# Mutating a helical minibinder against a DNA-binding protein

The target was a DNA-binding protein, and the sequence used may represent just one of its domains.

Target sequence: MYNKIYERKEFMIFQVREGYIVYNAKKSFQEGHTHLKHFEAAKTAIDLVIRKKIPKSTHGYYLTSLIRLSEDDGYINKIKELMESRAQKGKKDKYYNSRNKS

Starting binder sequence: SRQTVVTAILVEELVKRVTNGEVRRLAKQLLEVMKKLVKRPTKRLKREGRRLLREIQARAGKMSKEDRQQFKIVIKNFNAL

The site on the target centred on Phe14, Ile21 and Tyr23, which lie in strands, and Phe29, which lies in a helix. Around this largely hydrophobic patch were the target's N-terminal residues and a loop running from Ala25 to Ser28. The binder, an 81-residue miniprotein, faced the site with helices 1 and 4.

All structures and binding effects described here were predicted by computer, and none was measured in a laboratory. At each step, a script mutated the best design so far, called the reference, and the variant was compared with it.

## Step 1: p.Ile9Leu

Ile9, in binder helix 1, rested against the target's Tyr2 and Phe14. The leucine variant had lower predicted affinity than the reference and was dropped.

It could not be placed reliably on the target, so its contacts were unknown. Leucine matches isoleucine in size but branches farther from the backbone, suggesting that shape mattered here.

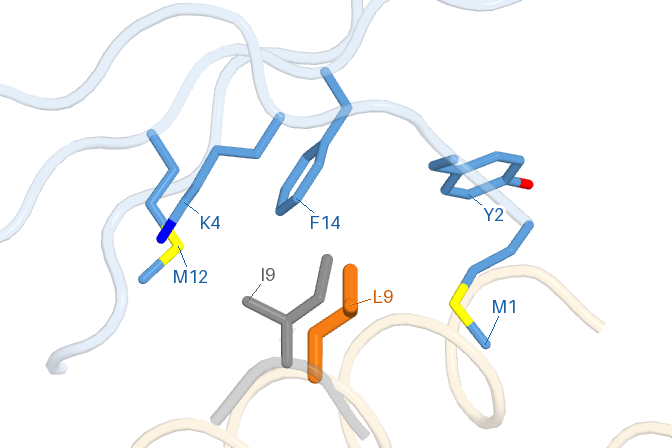
The p.Ile9Leu site, with the old side chain in gray, the new one in orange, and target residues including Tyr2, Met12 and Phe14 in blue. Only one of the repeated predictions is pictured each time, with dashes for its possible hydrogen bonds; some don't hold up in repeat predictions, and the text doesn't count them.

## Step 2: p.Ile73Lys

Ile73, in binder helix 4, lay against the target's Lys26 and Lys27. With lysine in its place, the binder ended up with far worse predicted binding, and isoleucine stayed.

No dependable pose emerged. Isoleucine can nestle against the hydrocarbon stems of lysines, whereas another lysine probably brought repulsion to an already positive loop.

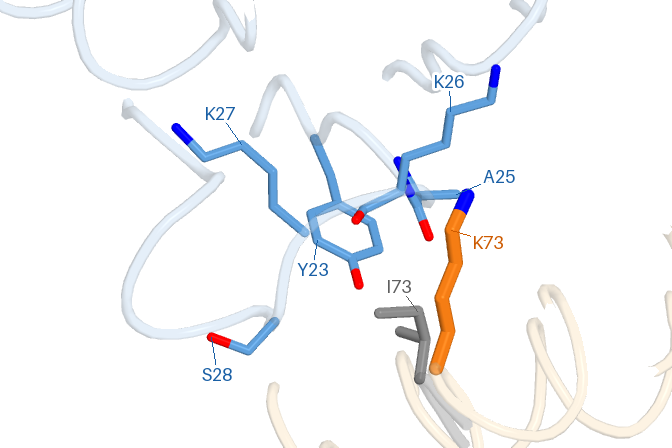
The p.Ile73Lys variant overlaid on the reference pose, beside target Lys26, Lys27 and Ser28.

## Step 3: p.Glu12Lys

Glu12, in binder helix 1, had no lasting contact with the target. If tested, this charge reversal would be expected to come out behind the reference, so it was set aside.

The variant's placement was uncertain, and contacts did not explain the loss. Glutamate may have helped stabilize its own helix.

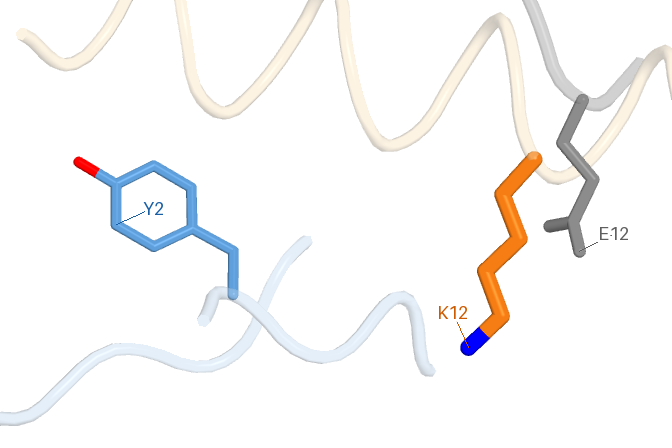
The p.Glu12Lys site, shown with target Tyr2.

## Step 4: p.Leu31Met

Leu31 sat in binder helix 2, with no steady hold on the target. Methionine there probably left the binder attached less tightly, according to the prediction, and was not kept.

The complex was too uncertain to interpret. One possibility is that flexible methionine supported the binder's fold less well.

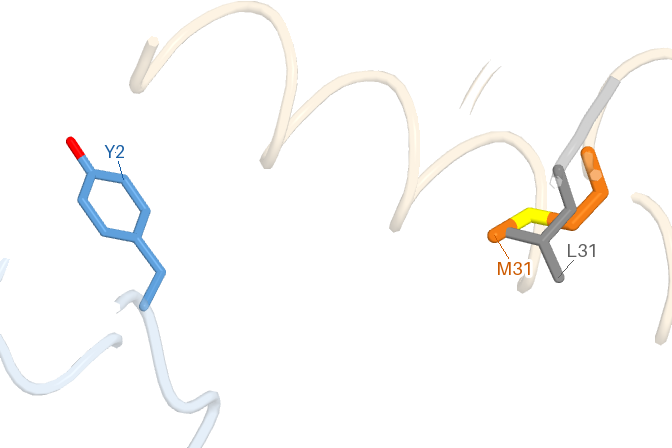
A view of p.Leu31Met with target Tyr2.

## Step 5: p.Lys16Arg

Lys16, in binder helix 1, also lacked a consistent target partner. Arginine preserved its positive charge, and the variant's computed affinity was lower than that of the reference, which stood.

No clear binding arrangement was found, and the contacts offered no explanation.

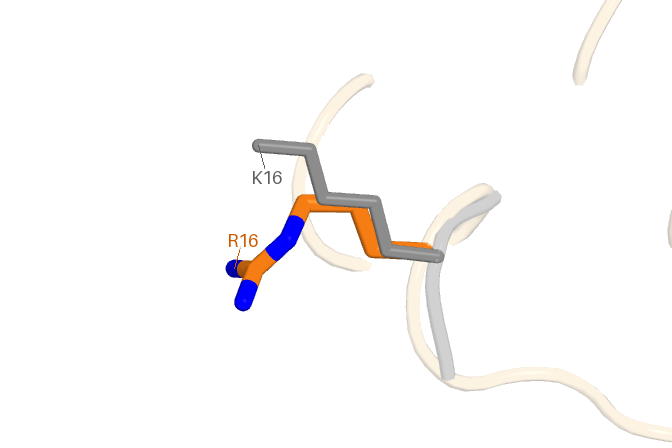
The p.Lys16Arg variant overlaid on the reference pose, with no target residue near enough to draw.

## Step 6: p.Val5Met

Val5, in binder helix 1, only grazed the target's Met1. As for methionine at this position, the binder ended up binding worse in the model, so valine remained.

There was no trustworthy pose to inspect. The longer side chain might have crowded the target's N-terminus.

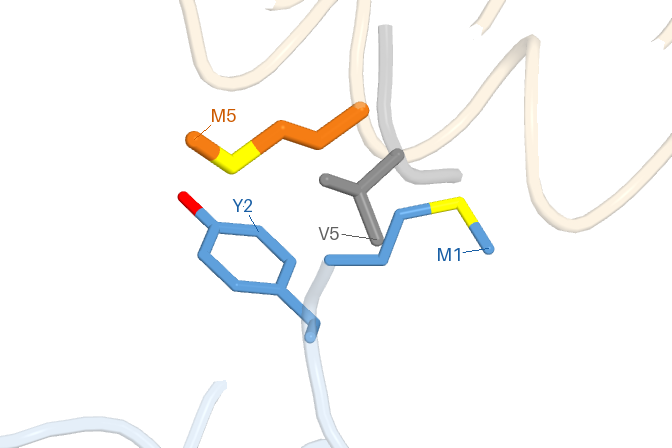
The p.Val5Met site beside target Met1 and Tyr2.

## Step 7: p.Val6Phe/p.Val38Phe/p.Lys76Thr

In the binder, Val6 of helix 1 nestled among target Phe14, Tyr23 and Phe29, Val38 of helix 2 had no regular target contact, and Lys76 of helix 4 leaned on target Ser28. In a test, the triple mutant would be expected to trail the reference, and it was discarded.

Its position on the target was unresolved. Phenylalanine may have been too bulky for the space around binder position 6, but the three effects could not be separated.

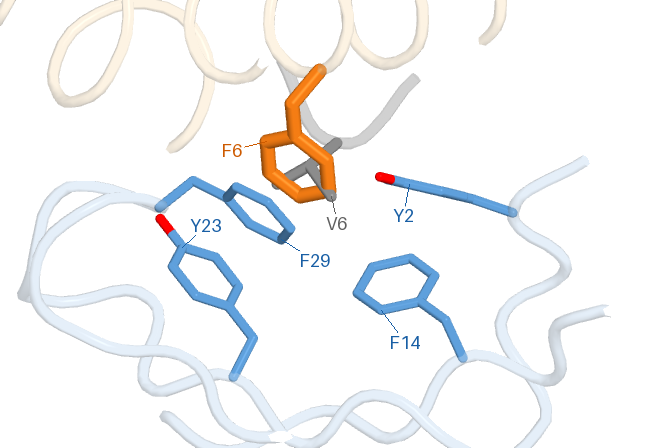
The p.Val6Phe mutation among target Tyr2, Phe14, Tyr23 and Phe29.

## Step 8: p.Lys76Met

The binder's Lys76, which touched target Ser28, was next changed alone. Methionine likely loosened binding, as computed, and lysine was retained.

The new contacts could not be established. Methionine keeps a long side chain but lacks the charge, as threonine did, so a positive group may have been useful here.

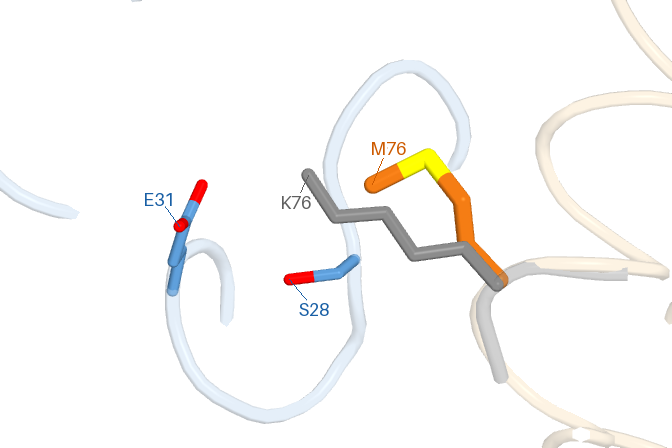
The p.Lys76Met variant overlaid on the reference pose, near target Ser28 and Glu31.

## Step 9: p.Glu13Arg

Glu13, in binder helix 1, formed a salt bridge with the target's Lys4 but also sat near its negatively charged Glu7. The arginine variant had far higher predicted affinity and became the reference.

Arg13 formed a salt bridge with target Glu7 and lay against target Met12. In helix 4, the binder's Gln70 gained a hydrogen bond to the backbone of target Ala25. Turning repulsion into attraction probably outweighed the lost bridge to Lys4, and may have helped seat both helices.

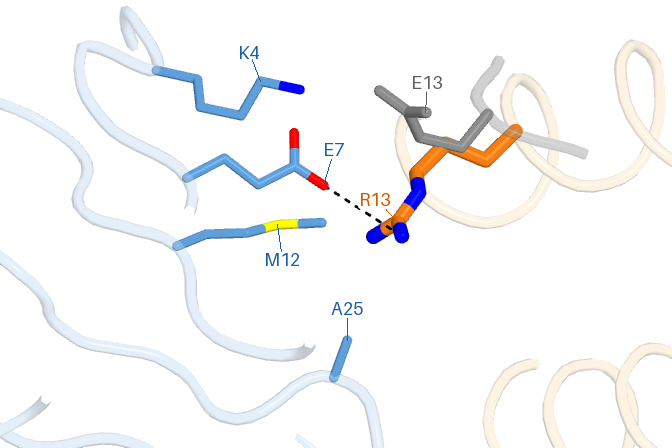
The p.Glu13Arg site with target Lys4, Glu7, Met12 and Ala25.

## Step 10: p.Ile9Thr/p.Asn77His/p.Ala80Val

In this reference, binder Ile9 touched target Phe14. On binder helix 4, Asn77 hydrogen-bonded to target Tyr23 and the backbone of target Phe29, while Ala80 brushed target Gln30. With all three replaced, predicted binding ended up far worse, and none was carried forward.

No convincing complex resulted. Threonine put a hydroxyl in a hydrophobic spot, and histidine may not have reproduced asparagine's hydrogen-bond geometry. Either could have contributed, as could the valine.

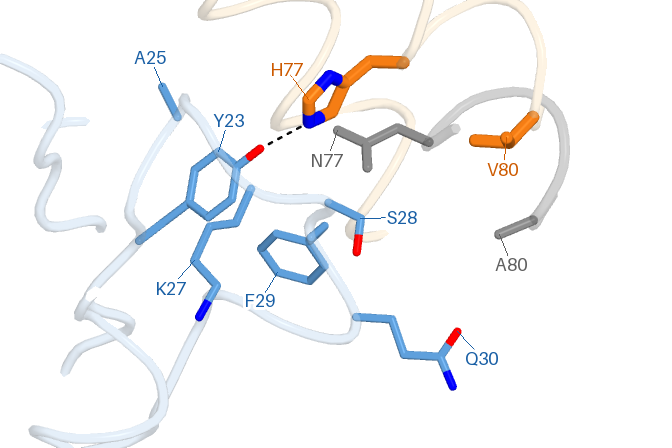
The p.Asn77His/p.Ala80Val mutations with target residues including Tyr23, Phe29 and Gln30.

## Step 11: p.Val38Tyr

Val38, in binder helix 2, still had no persistent target contact. If tested, the tyrosine variant should come out level with the reference, the prediction indicated, and it was not adopted.

Tyr38 just reached the target's Met1, apparently too lightly to matter. Tolerance of this ring hinted that Phe38 was not the main problem in step 7, although the reference had changed since.

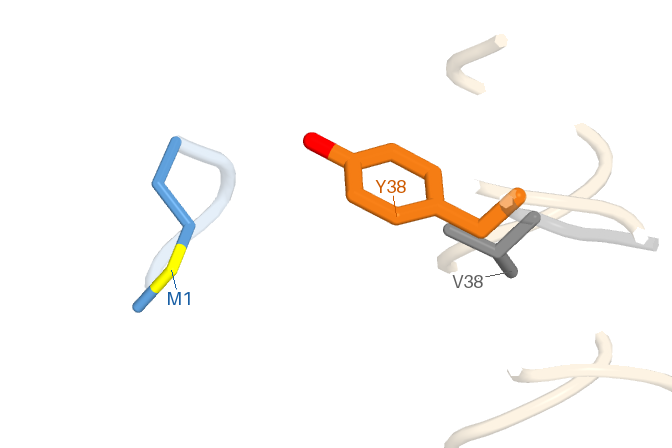
A view of p.Val38Tyr with target Met1.

## Step 12: p.Arg13Phe

The binder's Arg13 paired with target Glu7 and rested on target Met12. Phenylalanine there was predicted to leave the binder holding on far less tightly, so arginine stayed.

The variant had no well-defined pose. An aromatic ring could in principle touch methionine but cannot form a salt bridge, which supported the idea that this position benefited from positive charge.

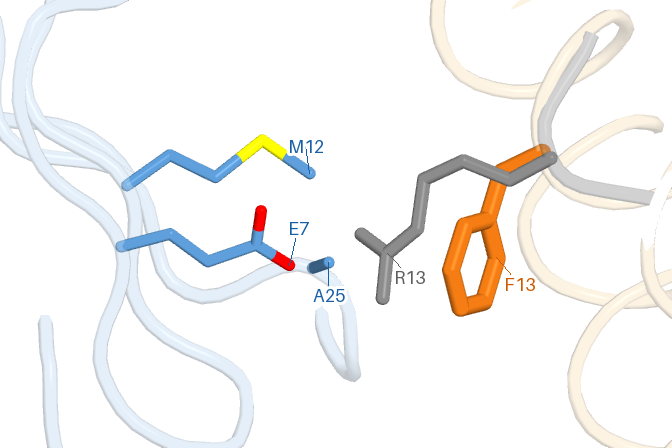
The p.Arg13Phe variant overlaid on the reference pose, with target Glu7, Met12 and Ala25.

## Step 13: p.Arg2Met

Arg2, at the start of binder helix 1, now touched the target's Tyr2, Ile21 and Phe29, with a hydrogen bond to that tyrosine and a salt bridge to target Glu18. The methionine variant's modelled affinity was higher, and it took over as the reference.

Met2 lost the polar interactions, kept the packing partners and added target Phe14. A flexible, uncharged side chain probably suited this greasy surface better, since partly burying arginine's charge carries a cost that its bonds may not repay.

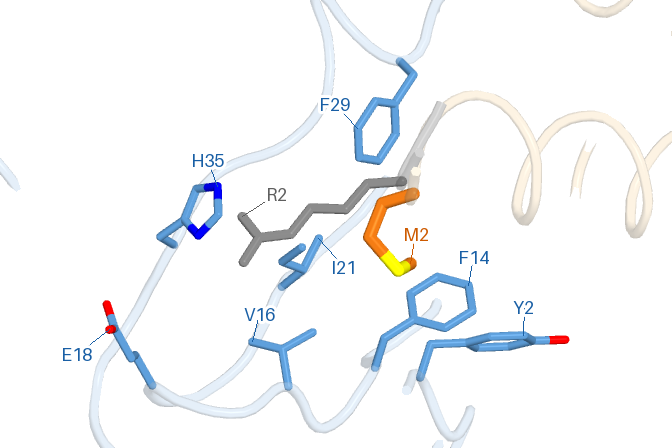
The p.Arg2Met site with target residues including Tyr2, Phe14, Glu18, Ile21 and Phe29.

## Step 14: p.Ala80His

Ala80, near the end of binder helix 4, made only glancing contact with target Gln30. As for histidine, the binder ended up binding about as well as before in the model, and the reference was unchanged.

His80 settled against Gln30, but fuller contact at the rim of the site seemed to be worth little.

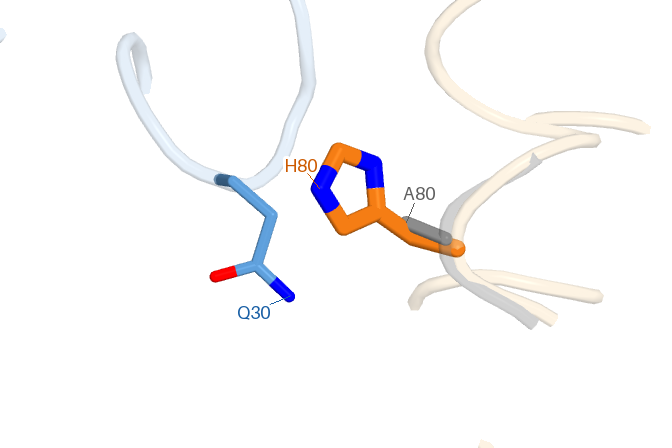
The p.Ala80His site beside target Gln30.

## Step 15: p.Val5Ala/p.Val6Arg/p.Gln70Met

Binder Val5 now lay against target Tyr2, and binder Val6 sat among target Phe14, Tyr23 and Phe29. Binder Gln70 hydrogen-bonded to the backbone of target Ala25. Put to a test, this combination would be expected to fall far behind the reference, and it was rejected.

It could not be positioned with confidence. Forcing a large, charged arginine into the aromatic patch was a plausible cause. However, alanine also offered less packing surface and methionine could not replace glutamine's hydrogen bond, so the blame remained unassigned.

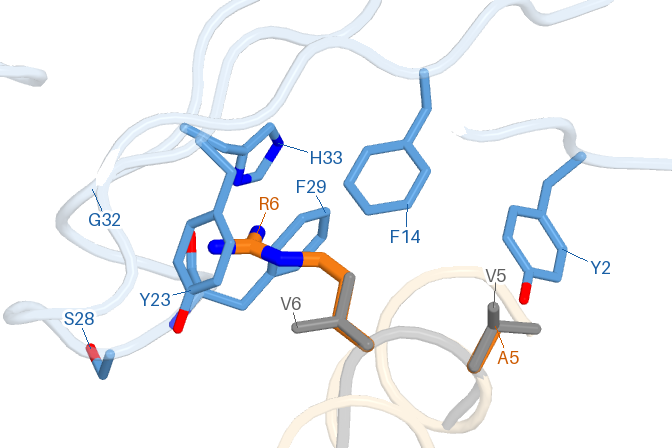
The p.Val5Ala/p.Val6Arg mutations overlaid on the reference pose, with target residues including Tyr2, Phe14, Tyr23 and Phe29.

## Step 16: p.Gln3Glu/p.Ile9Val/p.Ala27Leu

In binder helix 1, Gln3 touched target Phe29, and Ile9 touched target Tyr2 and Phe14. Ala27, in binder helix 2, had no stable target contact. Together, the mutations probably tightened binding, by the prediction, and all three entered the reference.

Glu3 still met Phe29, and Leu27 remained without a steady target partner. Val9 kept Phe14 and exchanged Tyr2 for target Met1 and Met12. Elsewhere, binder Leu10 gained contact with target Tyr23, while binder Met2 gained target Val16 and lost Phe29.

Valine is nonpolar and branched next to the backbone, a combination neither leucine nor threonine offered. Being smaller than isoleucine, it may have let helix 1 settle differently, but no single mutation could be credited.

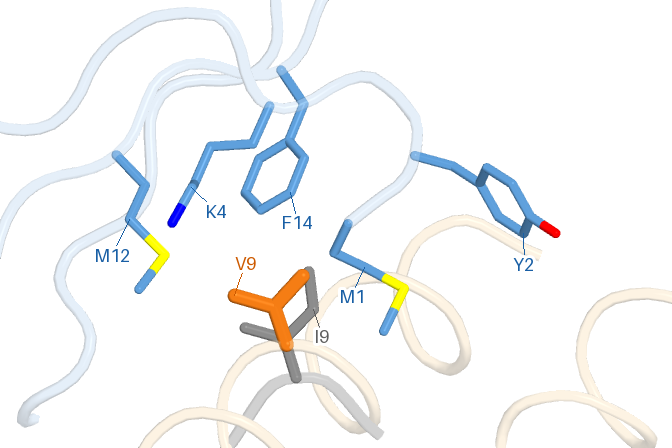
The p.Ile9Val mutation with target Met1, Tyr2, Lys4, Met12 and Phe14.

## Step 17: p.Ala80Asn

The binder's Ala80 still only skimmed target Gln30. The asparagine variant had predicted affinity similar to the reference, so alanine remained.

Asn80 made a hydrogen bond to Gln30. At the edge of an interface, such a bond may do little more than replace bonds to water.

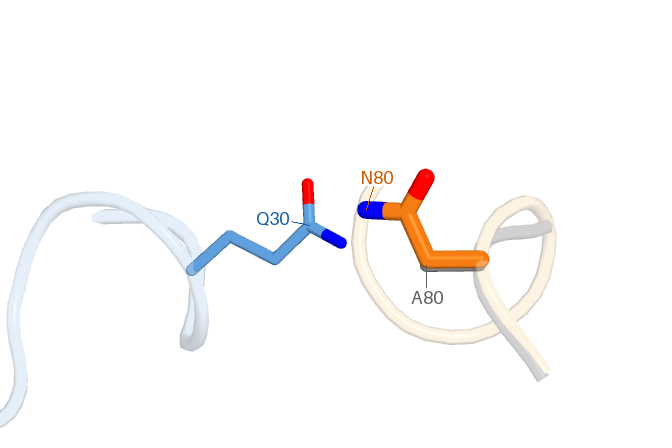
The p.Ala80Asn site beside target Gln30.

## The resulting design

The best design came from step 16 and carried p.Arg2Met/p.Gln3Glu/p.Ile9Val/p.Glu13Arg/p.Ala27Leu. It was predicted to bind far better than the starting binder, and its interface was modelled with confidence.

Final binder sequence: SMETVVTAVLVERLVKRVTNGEVRRLLKQLLEVMKKLVKRPTKRLKREGRRLLREIQARAGKMSKEDRQQFKIVIKNFNAL

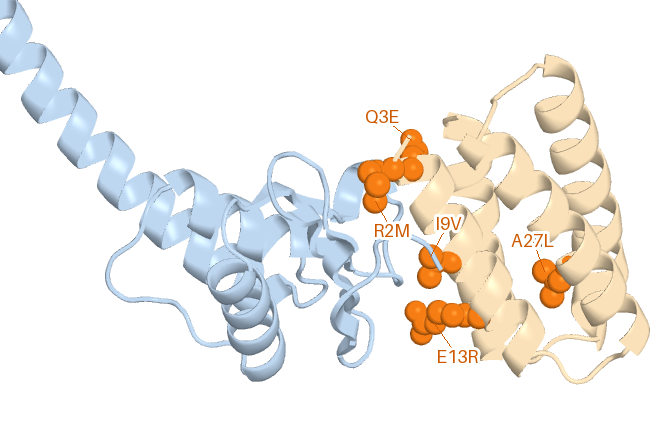
The whole final complex, with the target in pale blue, the binder in pale orange, and side chains that differ from the start as orange spheres.

## What this target wants from a binder

The predictions favored a nonpolar face on binder helix 1, with Met2, Val6, Val9 and Leu10 covering the patch around target Phe14 and Tyr23, and Glu3 resting on target Phe29. Methionine was preferred to arginine at binder position 2. Compact hydrophobic residues appeared to suit positions 6 and 9, though that evidence came mostly from combined mutations. The clearest preference was for arginine at position 13, opposite target Glu7.

On helix 4, the predictions favored keeping hydrophobic Ile73 against the target's loop lysines and Lys76 beside target Ser28. Binder Gln70 and Asn77 supplied amide hydrogen bonds to the target backbone, although neither was mutated alone.

The choices to avoid, as predicted, were glutamate or phenylalanine at binder position 13, lysine at 73, leucine at 9, methionine at 5 or 76, and possibly bulky or charged residues at 6. Extra contacts from positions 38 and 80 brought no clear gain. Mutations at 12, 16 and 31 lowered predicted affinity even though the original residues had no steady target contact, so such positions should not be assumed free to change.